# Substitutions in a minibinder designed against an Actinomycetospora homeodomain-like domain-containing protein

Target sequence: MSDSNWRGRASCRGVDPELFFPESSDEPLVRKQVAAAKAVCRVCPVRDRCLADALLRLPHGIAGGLTEQERRRVRSADSLARADTPRWQALLDAGRSHPEIAHECGVTVRTVDRWVSRLREEVASGRGDPR

Starting binder, 87 residues: GLRELFERVKRVLSDEEARKDVESHRQFIEYYAKLRAEGRATENDRYYAIREVMAVIKILRKQLRKNDTPEIRELIELLKEVMKKFQ

Predicted starting complex, target first:
């Protein structure tokens, strides 16, 4: 189903957003919070799609049933940070602003800022392979 | 409005990286507010915007632990009100 509004069916709608942003600690109360957030995601009809999106675009908080630390581990194993000519770069080349790119790509503006900074660094260091 | 709120947020932060993060969050939050006002926002847009506000709240909570002031507490509550409006 190609529904750009698919999160309208998410089980976390109407749930206090703070539930999905636990402190970075191993306290029993924090573990209980994490378990509660995961339980909401476990019954979510769009969980798998949410996780795929979160792995690409969400650095913080619990999403798709995984904590941010768990997603970081999955990304490291799969080396997901690298992609072919990405859509964000096409949008940048077309003159889109950083917020517009973030919106179109489903990521934070900070993520777009980092992508652009890395691209600029790569372009500036393109002479770092002199032949 | 939102611009003044985020300027107040940045002023209470001692860490330059935190201020840069808030600026990026502000840009998306204000962009979402524009989409919402124009009737163009989707549930995905709302989901991301709420998480952007939560990220700013988290930054302020870190600052609160270092320097607990009524100003920081007020800013957190104001951002919660923004989040409620988005819900």
């Amino acid at each position: 189903m190609s529904d750009s509004n698919w999160r309208g069916r998410a089980s976390c709608r109407g749930v206090d957003p703070e539930l999905f942003f636990p402190e970075s600690s191993d306290e029993p109360l924090v573990r209980k919070q994490v378990a509660a957030a995961k339980a909401v995601c476990r019954v979510c009809p769009v969980r798998d799609r949410c996780l795929a999106d979160a792995l690409l675009r969400l650095p913080h908080g619990i999403a798709g049933g995984l904590t941010e630390q768990e997603r970081r581990r999955v990304r490291s194993a799969d080396s997901l940070a690298r992609a072919d000519t990405p859509r964000w770069q096409a949008l940048l080349d077309a003159g889109r602003s950083h917020p517009e790119i973030a919106h179109e790509c489903g990521v934070t503006v900070r993520t777009v800022d980092r992508w652009v900074s890395r691209l600029r660094e790569e372009v500036a260091s393109g002479r770092g392979d002199p032949r | 409005g939102l611009r003044e709120l985020f300027e107040r947020v940045k002023r209470v932060l001692s860490d330059e990286e935190a201020r840069k993060d808030v600026e990026s969050h502000r840009q998306f939050i204000e962009y979402y507010a524009k989409l919402r006002a124009e009737g163009r926002a989707t549930e995905n847009d709302r989901y991301y915007a709420i998480r952007e506000v939560m990220a700013v709240i988290k930054i302020l909570r870190k600052q609160l632990r270092k320097n607990d002031t009524p100003e920081i507490r007020e800013l957190i509550e104001l951002l919660k009100e923004v989040m409620k409006k988005f819900q």

The starting binder engaged the target mainly through helix 3. Binder residues 43–48 lay near the target's N-terminal stretch, including Arg7 and Arg13. Farther along, the helix met the target's hydrophobic Pro17, Phe21 and Leu58 and its acidic Glu18. All complexes described here were modeled, and every binding outcome is a prediction drawn from them, not a measurement.

## Step 1: Ser24Val, Gln27Ser, Leu35Tyr and Tyr47Ala

This variant came out far behind the starting baseline in the prediction. Binder Tyr47, on helix 3, had rested against target Arg7 and Leu58. Alanine only grazed Arg7, and the binder shifted. The other positions, on helix 2, had no stable contacts before or after. Losing the aromatic ring was the likeliest cause, although it was not tested alone.

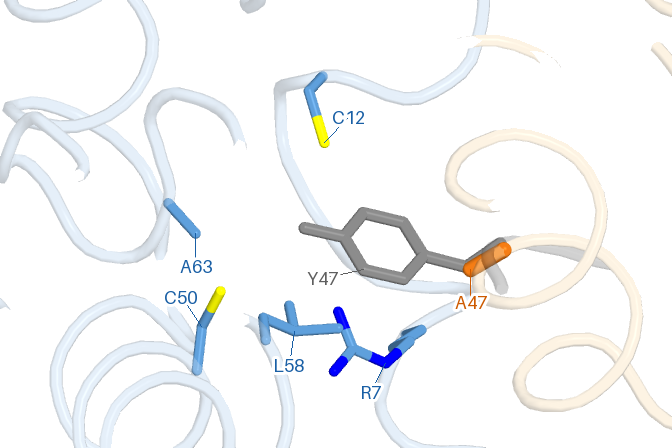
Tyr47Ala near target Arg7 and Leu58, with the old side chain gray, the new one orange and target residues blue. Throughout, dashed lines are the polar contacts of just the one model drawn; the text counts only contacts that most of the models share.

## Step 2: Arg51Lys

The prediction put lysine behind the baseline. Binder Arg51, in helix 3, had lain against target Phe21 and Leu58 and hydrogen-bonded to the backbone of His60 and Ile62. Lysine kept the packing but lost those bonds. Positive charge alone was apparently insufficient, perhaps because arginine's guanidinium group reaches farther and offers more hydrogen-bond donors.

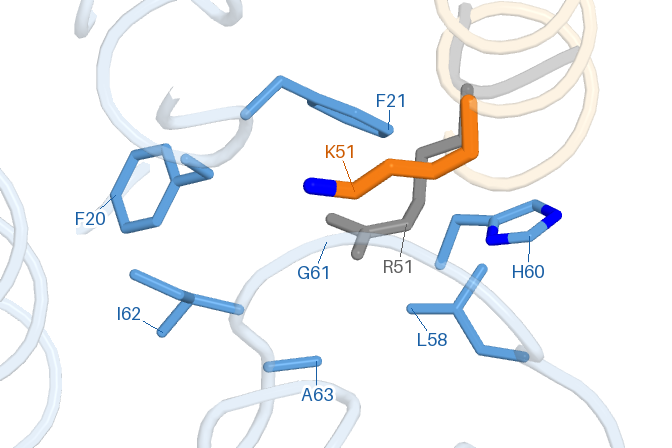
Arg51Lys beside target Phe21, Leu58, His60 and Ile62.

## Step 3: Asp45Asn

Asp45Asn came out level in the prediction and was not kept. Neither side chain at this helix 3 position held a stable contact with the target, consistent with its charge mattering little in this pose.

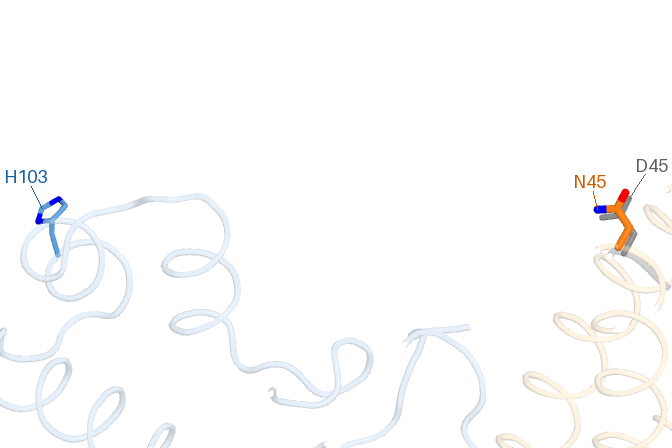
Asp45Asn shown with target His103.

## Step 4: Glu43Arg and Lys80Glu

The pair fell far behind in the prediction, and no reliable complex was obtained. Binder Glu43 had formed a salt bridge with target Arg13, and binder Lys80, on helix 4, another with target Glu18. Each reversal would replace attraction with repulsion, so either could have been responsible.

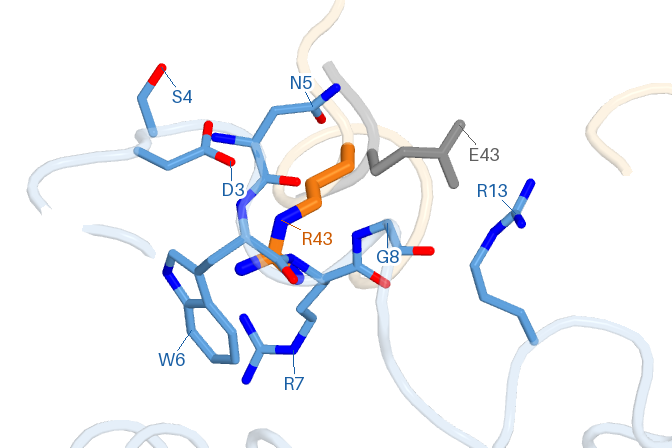
Glu43Arg, overlaid on the baseline pose, near target Asn5, Arg7 and Arg13.

## Step 5: Tyr47Trp and Gln63Glu

These substitutions came out ahead in the prediction and formed the new baseline. At binder position 47, tryptophan kept tyrosine's contact with target Arg7 and met Pro59 and Ala63 in place of Leu58. Binder Ala55 also gained contact with target His60. Binder position 63 stayed off the interface, so the larger indole ring probably supplied the gain by filling the site better, though it was not isolated.

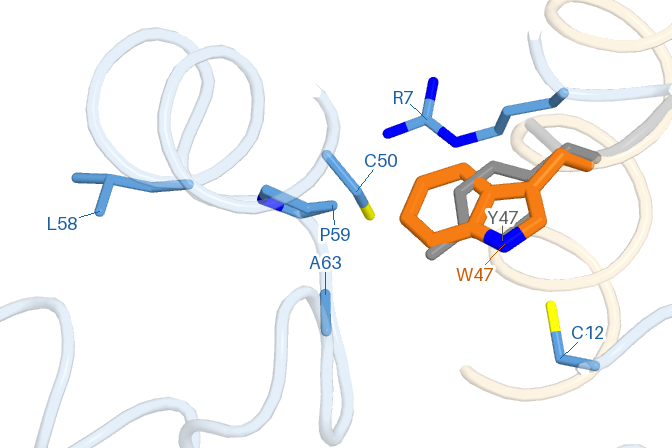
Tyr47Trp among target Arg7, Leu58, Pro59 and Ala63.

## Step 6: Glu43Phe and Glu52Pro

The prediction placed this variant far behind, with no dependable pose. Phenylalanine could not reproduce the salt bridge from binder Glu43 to target Arg13. Binder Glu52 had only brushed target His60, but proline lacks a backbone amide hydrogen and may have distorted the middle of helix 3. The effects could not be separated.

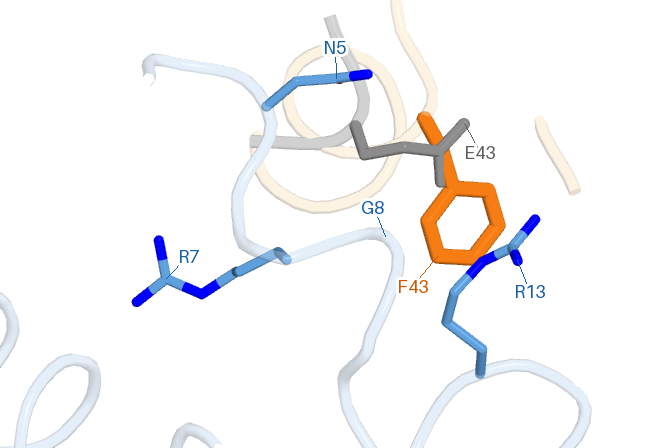
Glu43Phe, superposed on the baseline pose, beside target Arg7, Gly8 and Arg13.

## Step 7: Asn44Asp

Aspartate came out behind in the prediction. Binder Asn44, at the start of helix 3, had hydrogen-bonded to the backbone of target Ser4 and Arg7 and lain against Trp6 and Arg7. Asp44 exchanged these contacts for a salt bridge with Arg7. In this pose, the ion pair apparently did not make up for an amide that could both donate and accept hydrogen bonds.

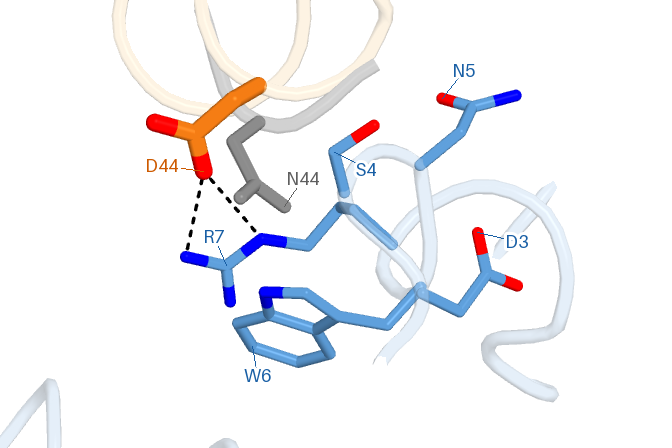
Asn44Asp beside target Ser4, Trp6 and Arg7.

## Step 8: Thr42Val, Glu43Gln, Arg46Ala and Arg65Tyr

This combination finished far behind in the prediction and could not be placed reliably. It removed the charges pairing binder Glu43 with target Arg13 and binder Arg65 with target Glu23. Binder Thr42, in the loop before helix 3, had made only glancing contact. Removing binder Arg46 should have eased repulsion from target Arg13, but any benefit was outweighed.

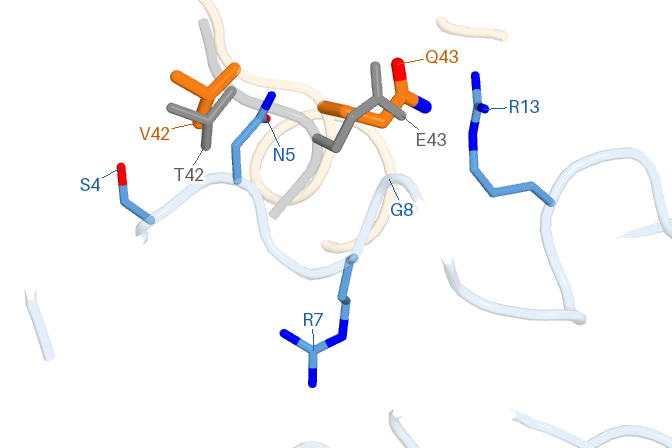
Glu43Gln and Thr42Val, overlaid on the baseline pose, near target Ser4, Asn5 and Arg13.

## Step 9: Asn44Leu

Leucine alone left the design far behind in the prediction, without a credible complex. Although similar in size to asparagine, its side chain cannot hydrogen-bond to the backbone of target Ser4 and Arg7. Binder position 44 therefore appeared to need a polar group.

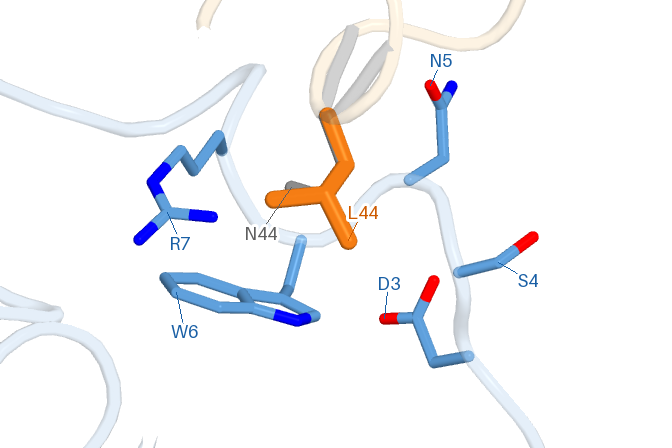
Asn44Leu, superposed on the baseline pose, near target Ser4, Trp6 and Arg7.

## Step 10: Arg51Lys, Met54Ile, Arg61Tyr and Arg65Lys

The variant came out far behind in the prediction, and its placement was uncertain. Besides repeating the unfavorable Arg51Lys, it replaced binder Met54, which had lain against target Glu18 and Phe21, with a stiffer, branched residue. Tyrosine removed the charge pairing binder Arg61 with target Glu18, while position 65 stayed positive. Several losses along helix 3 may have added up.

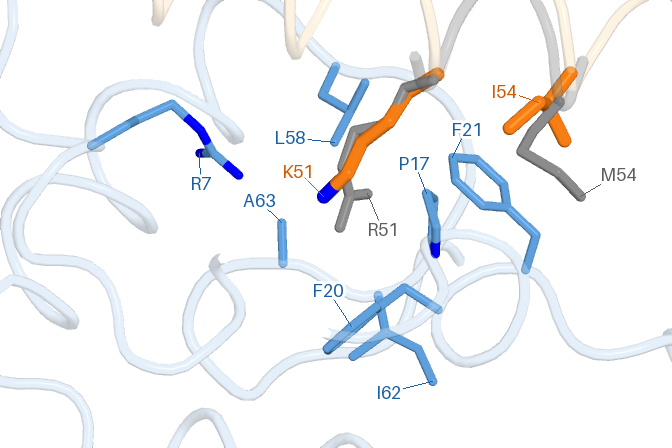
Arg51Lys and Met54Ile near target Pro17, Phe21 and Ile62.

## Step 11: Glu52Tyr

Glu52Tyr moved ahead in the prediction and was carried forward. Where glutamate had skimmed target His60, binder Tyr52 lay against target Leu58 and hydrogen-bonded to the backbone of Arg57. A ring bearing a hydroxyl plausibly suited this mix of hydrophobic surface and exposed backbone. On helix 2, binder Glu17 and Lys20 gained contacts with target Arg110, while binder Glu43 loosened from the target's N-terminal stretch.

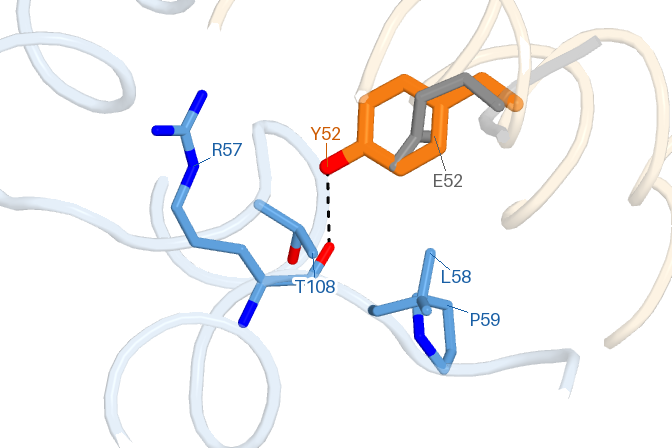
Glu52Tyr near target Arg57 and Leu58, with the previous binder overlaid on the new pose.

## Step 12: Lys58Arg

The prediction showed essentially no change, and lysine stayed. At binder position 58 in helix 3, both residues hydrogen-bonded to the backbone of target Pro22 and formed a salt bridge with Glu68. Either long cation seemed adequate, even though some helix 2 contacts with target Arg110 disappeared.

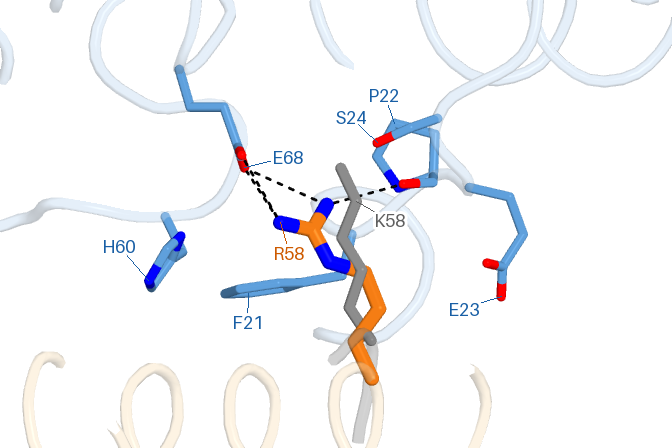
Lys58Arg beside target Pro22 and Glu68.

## Step 13: Leu35Phe and Tyr48Val

This pair came out even with the baseline in the prediction and was not adopted. Binder Tyr48 had hydrogen-bonded to target Asp53 and the Ala54 backbone and rested against Arg57 and Leu58, whereas valine made only light contact. Binder Phe35 lost leucine's contact with target His103. New hydrogen bonds from binder Glu43 and Asn44 to the target's N-terminal stretch may have compensated.

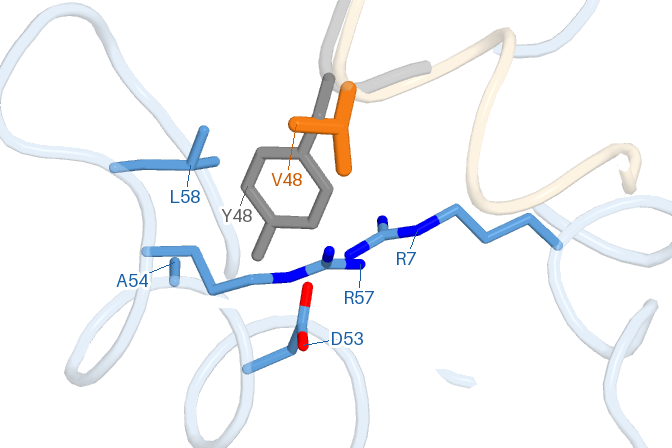
Tyr48Val near target Asp53, Ala54, Arg57 and Leu58.

## Step 14: Asp21Ser, Glu43Asp, Tyr48His and Ala55Arg

Together these fell behind in the prediction, and the pose changed. Binder Asp21 had bonded to target His60 and Arg110, but serine turned to Glu100. Binder His48 lost tyrosine's hydrogen bonds. In return, binder Asp43 formed a salt bridge with target Arg13, and binder Arg55 one with target Glu100. The new ion pairs did not ensure a better result, and no single cause was isolated.

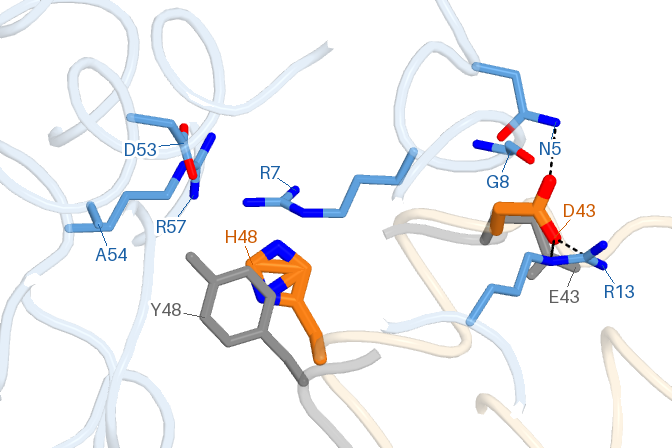
Glu43Asp and Tyr48His near target Arg7, Arg13, Asp53 and Arg57.

## Step 15: Ser24Ala

Alanine was neither ahead nor behind in the prediction, so serine remained. Binder Ser24, on helix 2, had hydrogen-bonded to the backbone of target Val109 and Arg110, while alanine made no lasting contact. Binder Asn44 regained its bonds to the target's N-terminal backbone, which may have offset the loss.

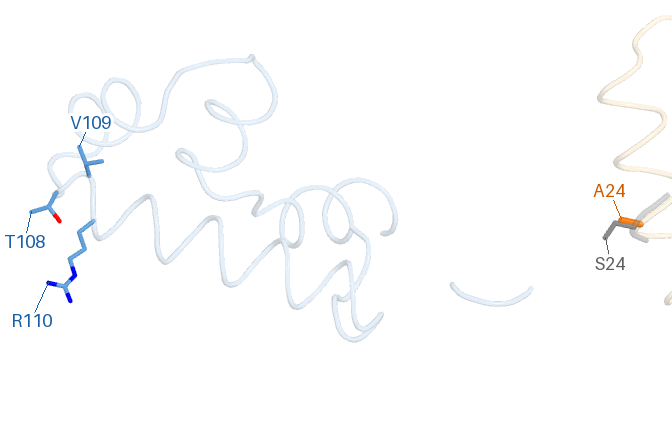
Ser24Ala beside target Val109 and Arg110.

## Step 16: Tyr31Lys and Arg65Ser

The prediction put this pair behind the baseline. Binder Tyr31, on helix 2, had covered target Pro99, Glu100 and His103. Lysine made no stable contact, despite the nearby acid. Serine also removed the salt bridge from binder Arg65 to target Glu23. Either the lost ring or the lost charge could explain the decline.

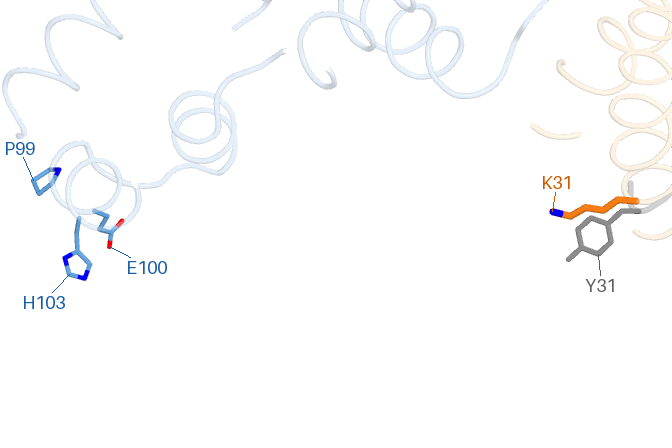
Tyr31Lys near target Pro99, Glu100 and His103.

## Step 17: Glu17Tyr, Asp21Gly, Glu43Ala and Tyr52Met

This set came out behind in the prediction. Binder Glu17 and Asp21 had both formed salt bridges with target Arg110, and neither replacement held a contact. Binder Met52 lost tyrosine's hold on target Arg57 and Leu58. Binder Ala43 still touched target Arg7 and bonded to Asn5 through its backbone, so the other substitutions seemed the likelier causes.

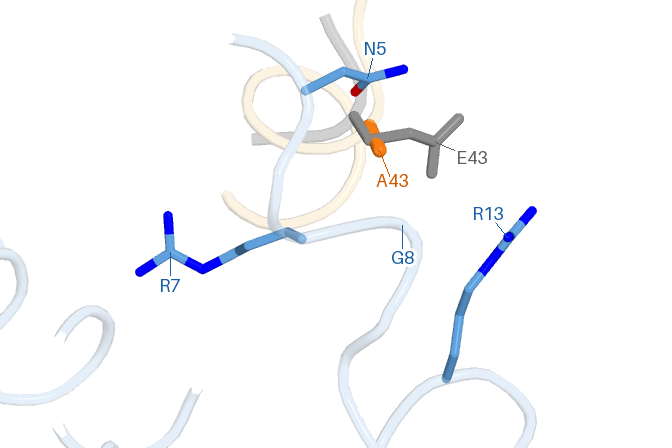
Glu43Ala beside target Asn5, Arg7 and Arg13.

## Step 18: His25Ile, Asn44Asp, Leu78Lys and Glu81Lys

The variant came out ahead in the prediction, and all four substitutions entered the baseline. Binder Asn44 had by then been hydrogen-bonding to target Arg7 and Asp53. Asp44 formed salt bridges with both Arg7 and Arg57, despite lying near the like-charged Asp53. Binder Ile25 lost histidine's contact with target Pro59, and the new helix 4 lysines stayed off the interface.

Unlike in step 7, aspartate displaced no bonds from position 44 to the target backbone and reached an additional arginine. That may explain the different outcome, but the accompanying substitutions could also have contributed.

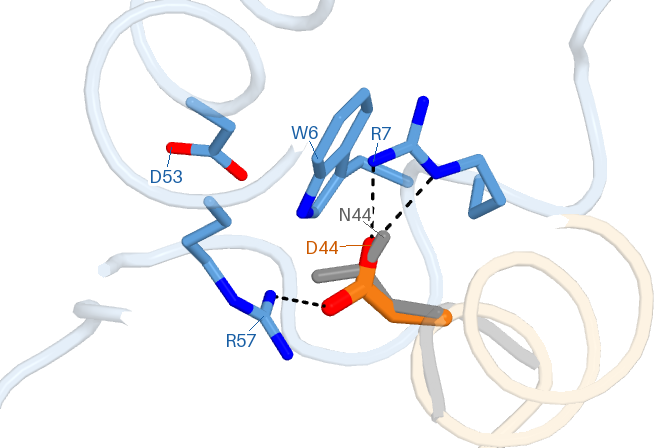
Asn44Asp among target Arg7, Asp53 and Arg57.

## Step 19: Tyr31Phe, Asp44Asn, Trp47Tyr and Arg51Trp

In the prediction, this variant landed behind the baseline. Binder Phe31 preserved tyrosine's contacts. Binder Asn44 traded the salt bridges with target Arg7 and Arg57 for backbone hydrogen bonds, and binder Tyr47 lost tryptophan's contact with target Cys50. Binder Trp51 kept target Phe21 and added Phe20, Leu58 and the Ile62 backbone. The reversions at 44 and 47 may have outweighed this broader packing, though neither was isolated.

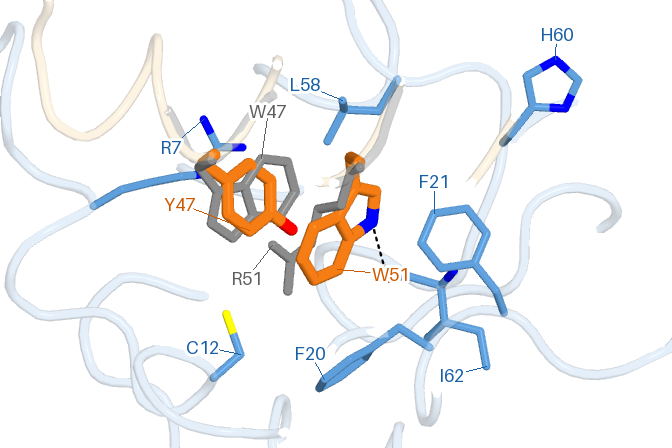
Arg51Trp and Trp47Tyr near target Arg7, Phe20, Phe21 and Leu58.

## The final design

The best design came from step 18 and carried His25Ile, Asn44Asp, Tyr47Trp, Glu52Tyr, Gln63Glu, Leu78Lys and Glu81Lys. It came out far ahead of the starting binder in the prediction, with a confidently modeled interface.

Final binder: GLRELFERVKRVLSDEEARKDVESIRQFIEYYAKLRAEGRATEDDRWYAIRYVMAVIKILRKELRKNDTPEIRELIEKLKKVMKKFQ

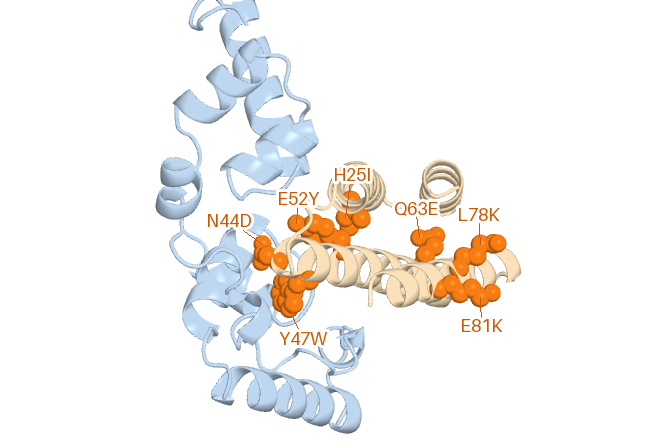
The final complex, with the target pale blue, the binder pale orange and side chains that differ from the start as orange spheres.

## What the predictions favored against this target

Binder helix 3 carried the core of the interface. The predictions favored a large aromatic at 47, preferably tryptophan, against target Arg7, Cys12, Cys50 and Leu58, and tyrosine at 52 against target Arg57 and Leu58. At 51, beside target Phe21, arginine was preferred to lysine. Position 44 called for a polar residue, with aspartate appearing useful when it reached both target Arg7 and Arg57.

Complementary charges flanked this core. Binder position 58 accepted lysine or arginine opposite target Glu68, and binder Arg61 and Arg65 paired with target Glu18 and Glu23. On helix 2, the best design placed acids at 17 and 21 against target Arg110, and an aromatic at 31 against target Pro99 and His103. Evidence for binder positions 17, 21, 31, 61 and 65 came only from combined substitutions. Positions 24 and 48 tolerated smaller residues.

The predictions argued most directly against leucine at binder position 44 and lysine at 51. Combined substitutions also cautioned against alanine at 47, proline within helix 3, and reversing or removing charges that formed salt bridges with the target.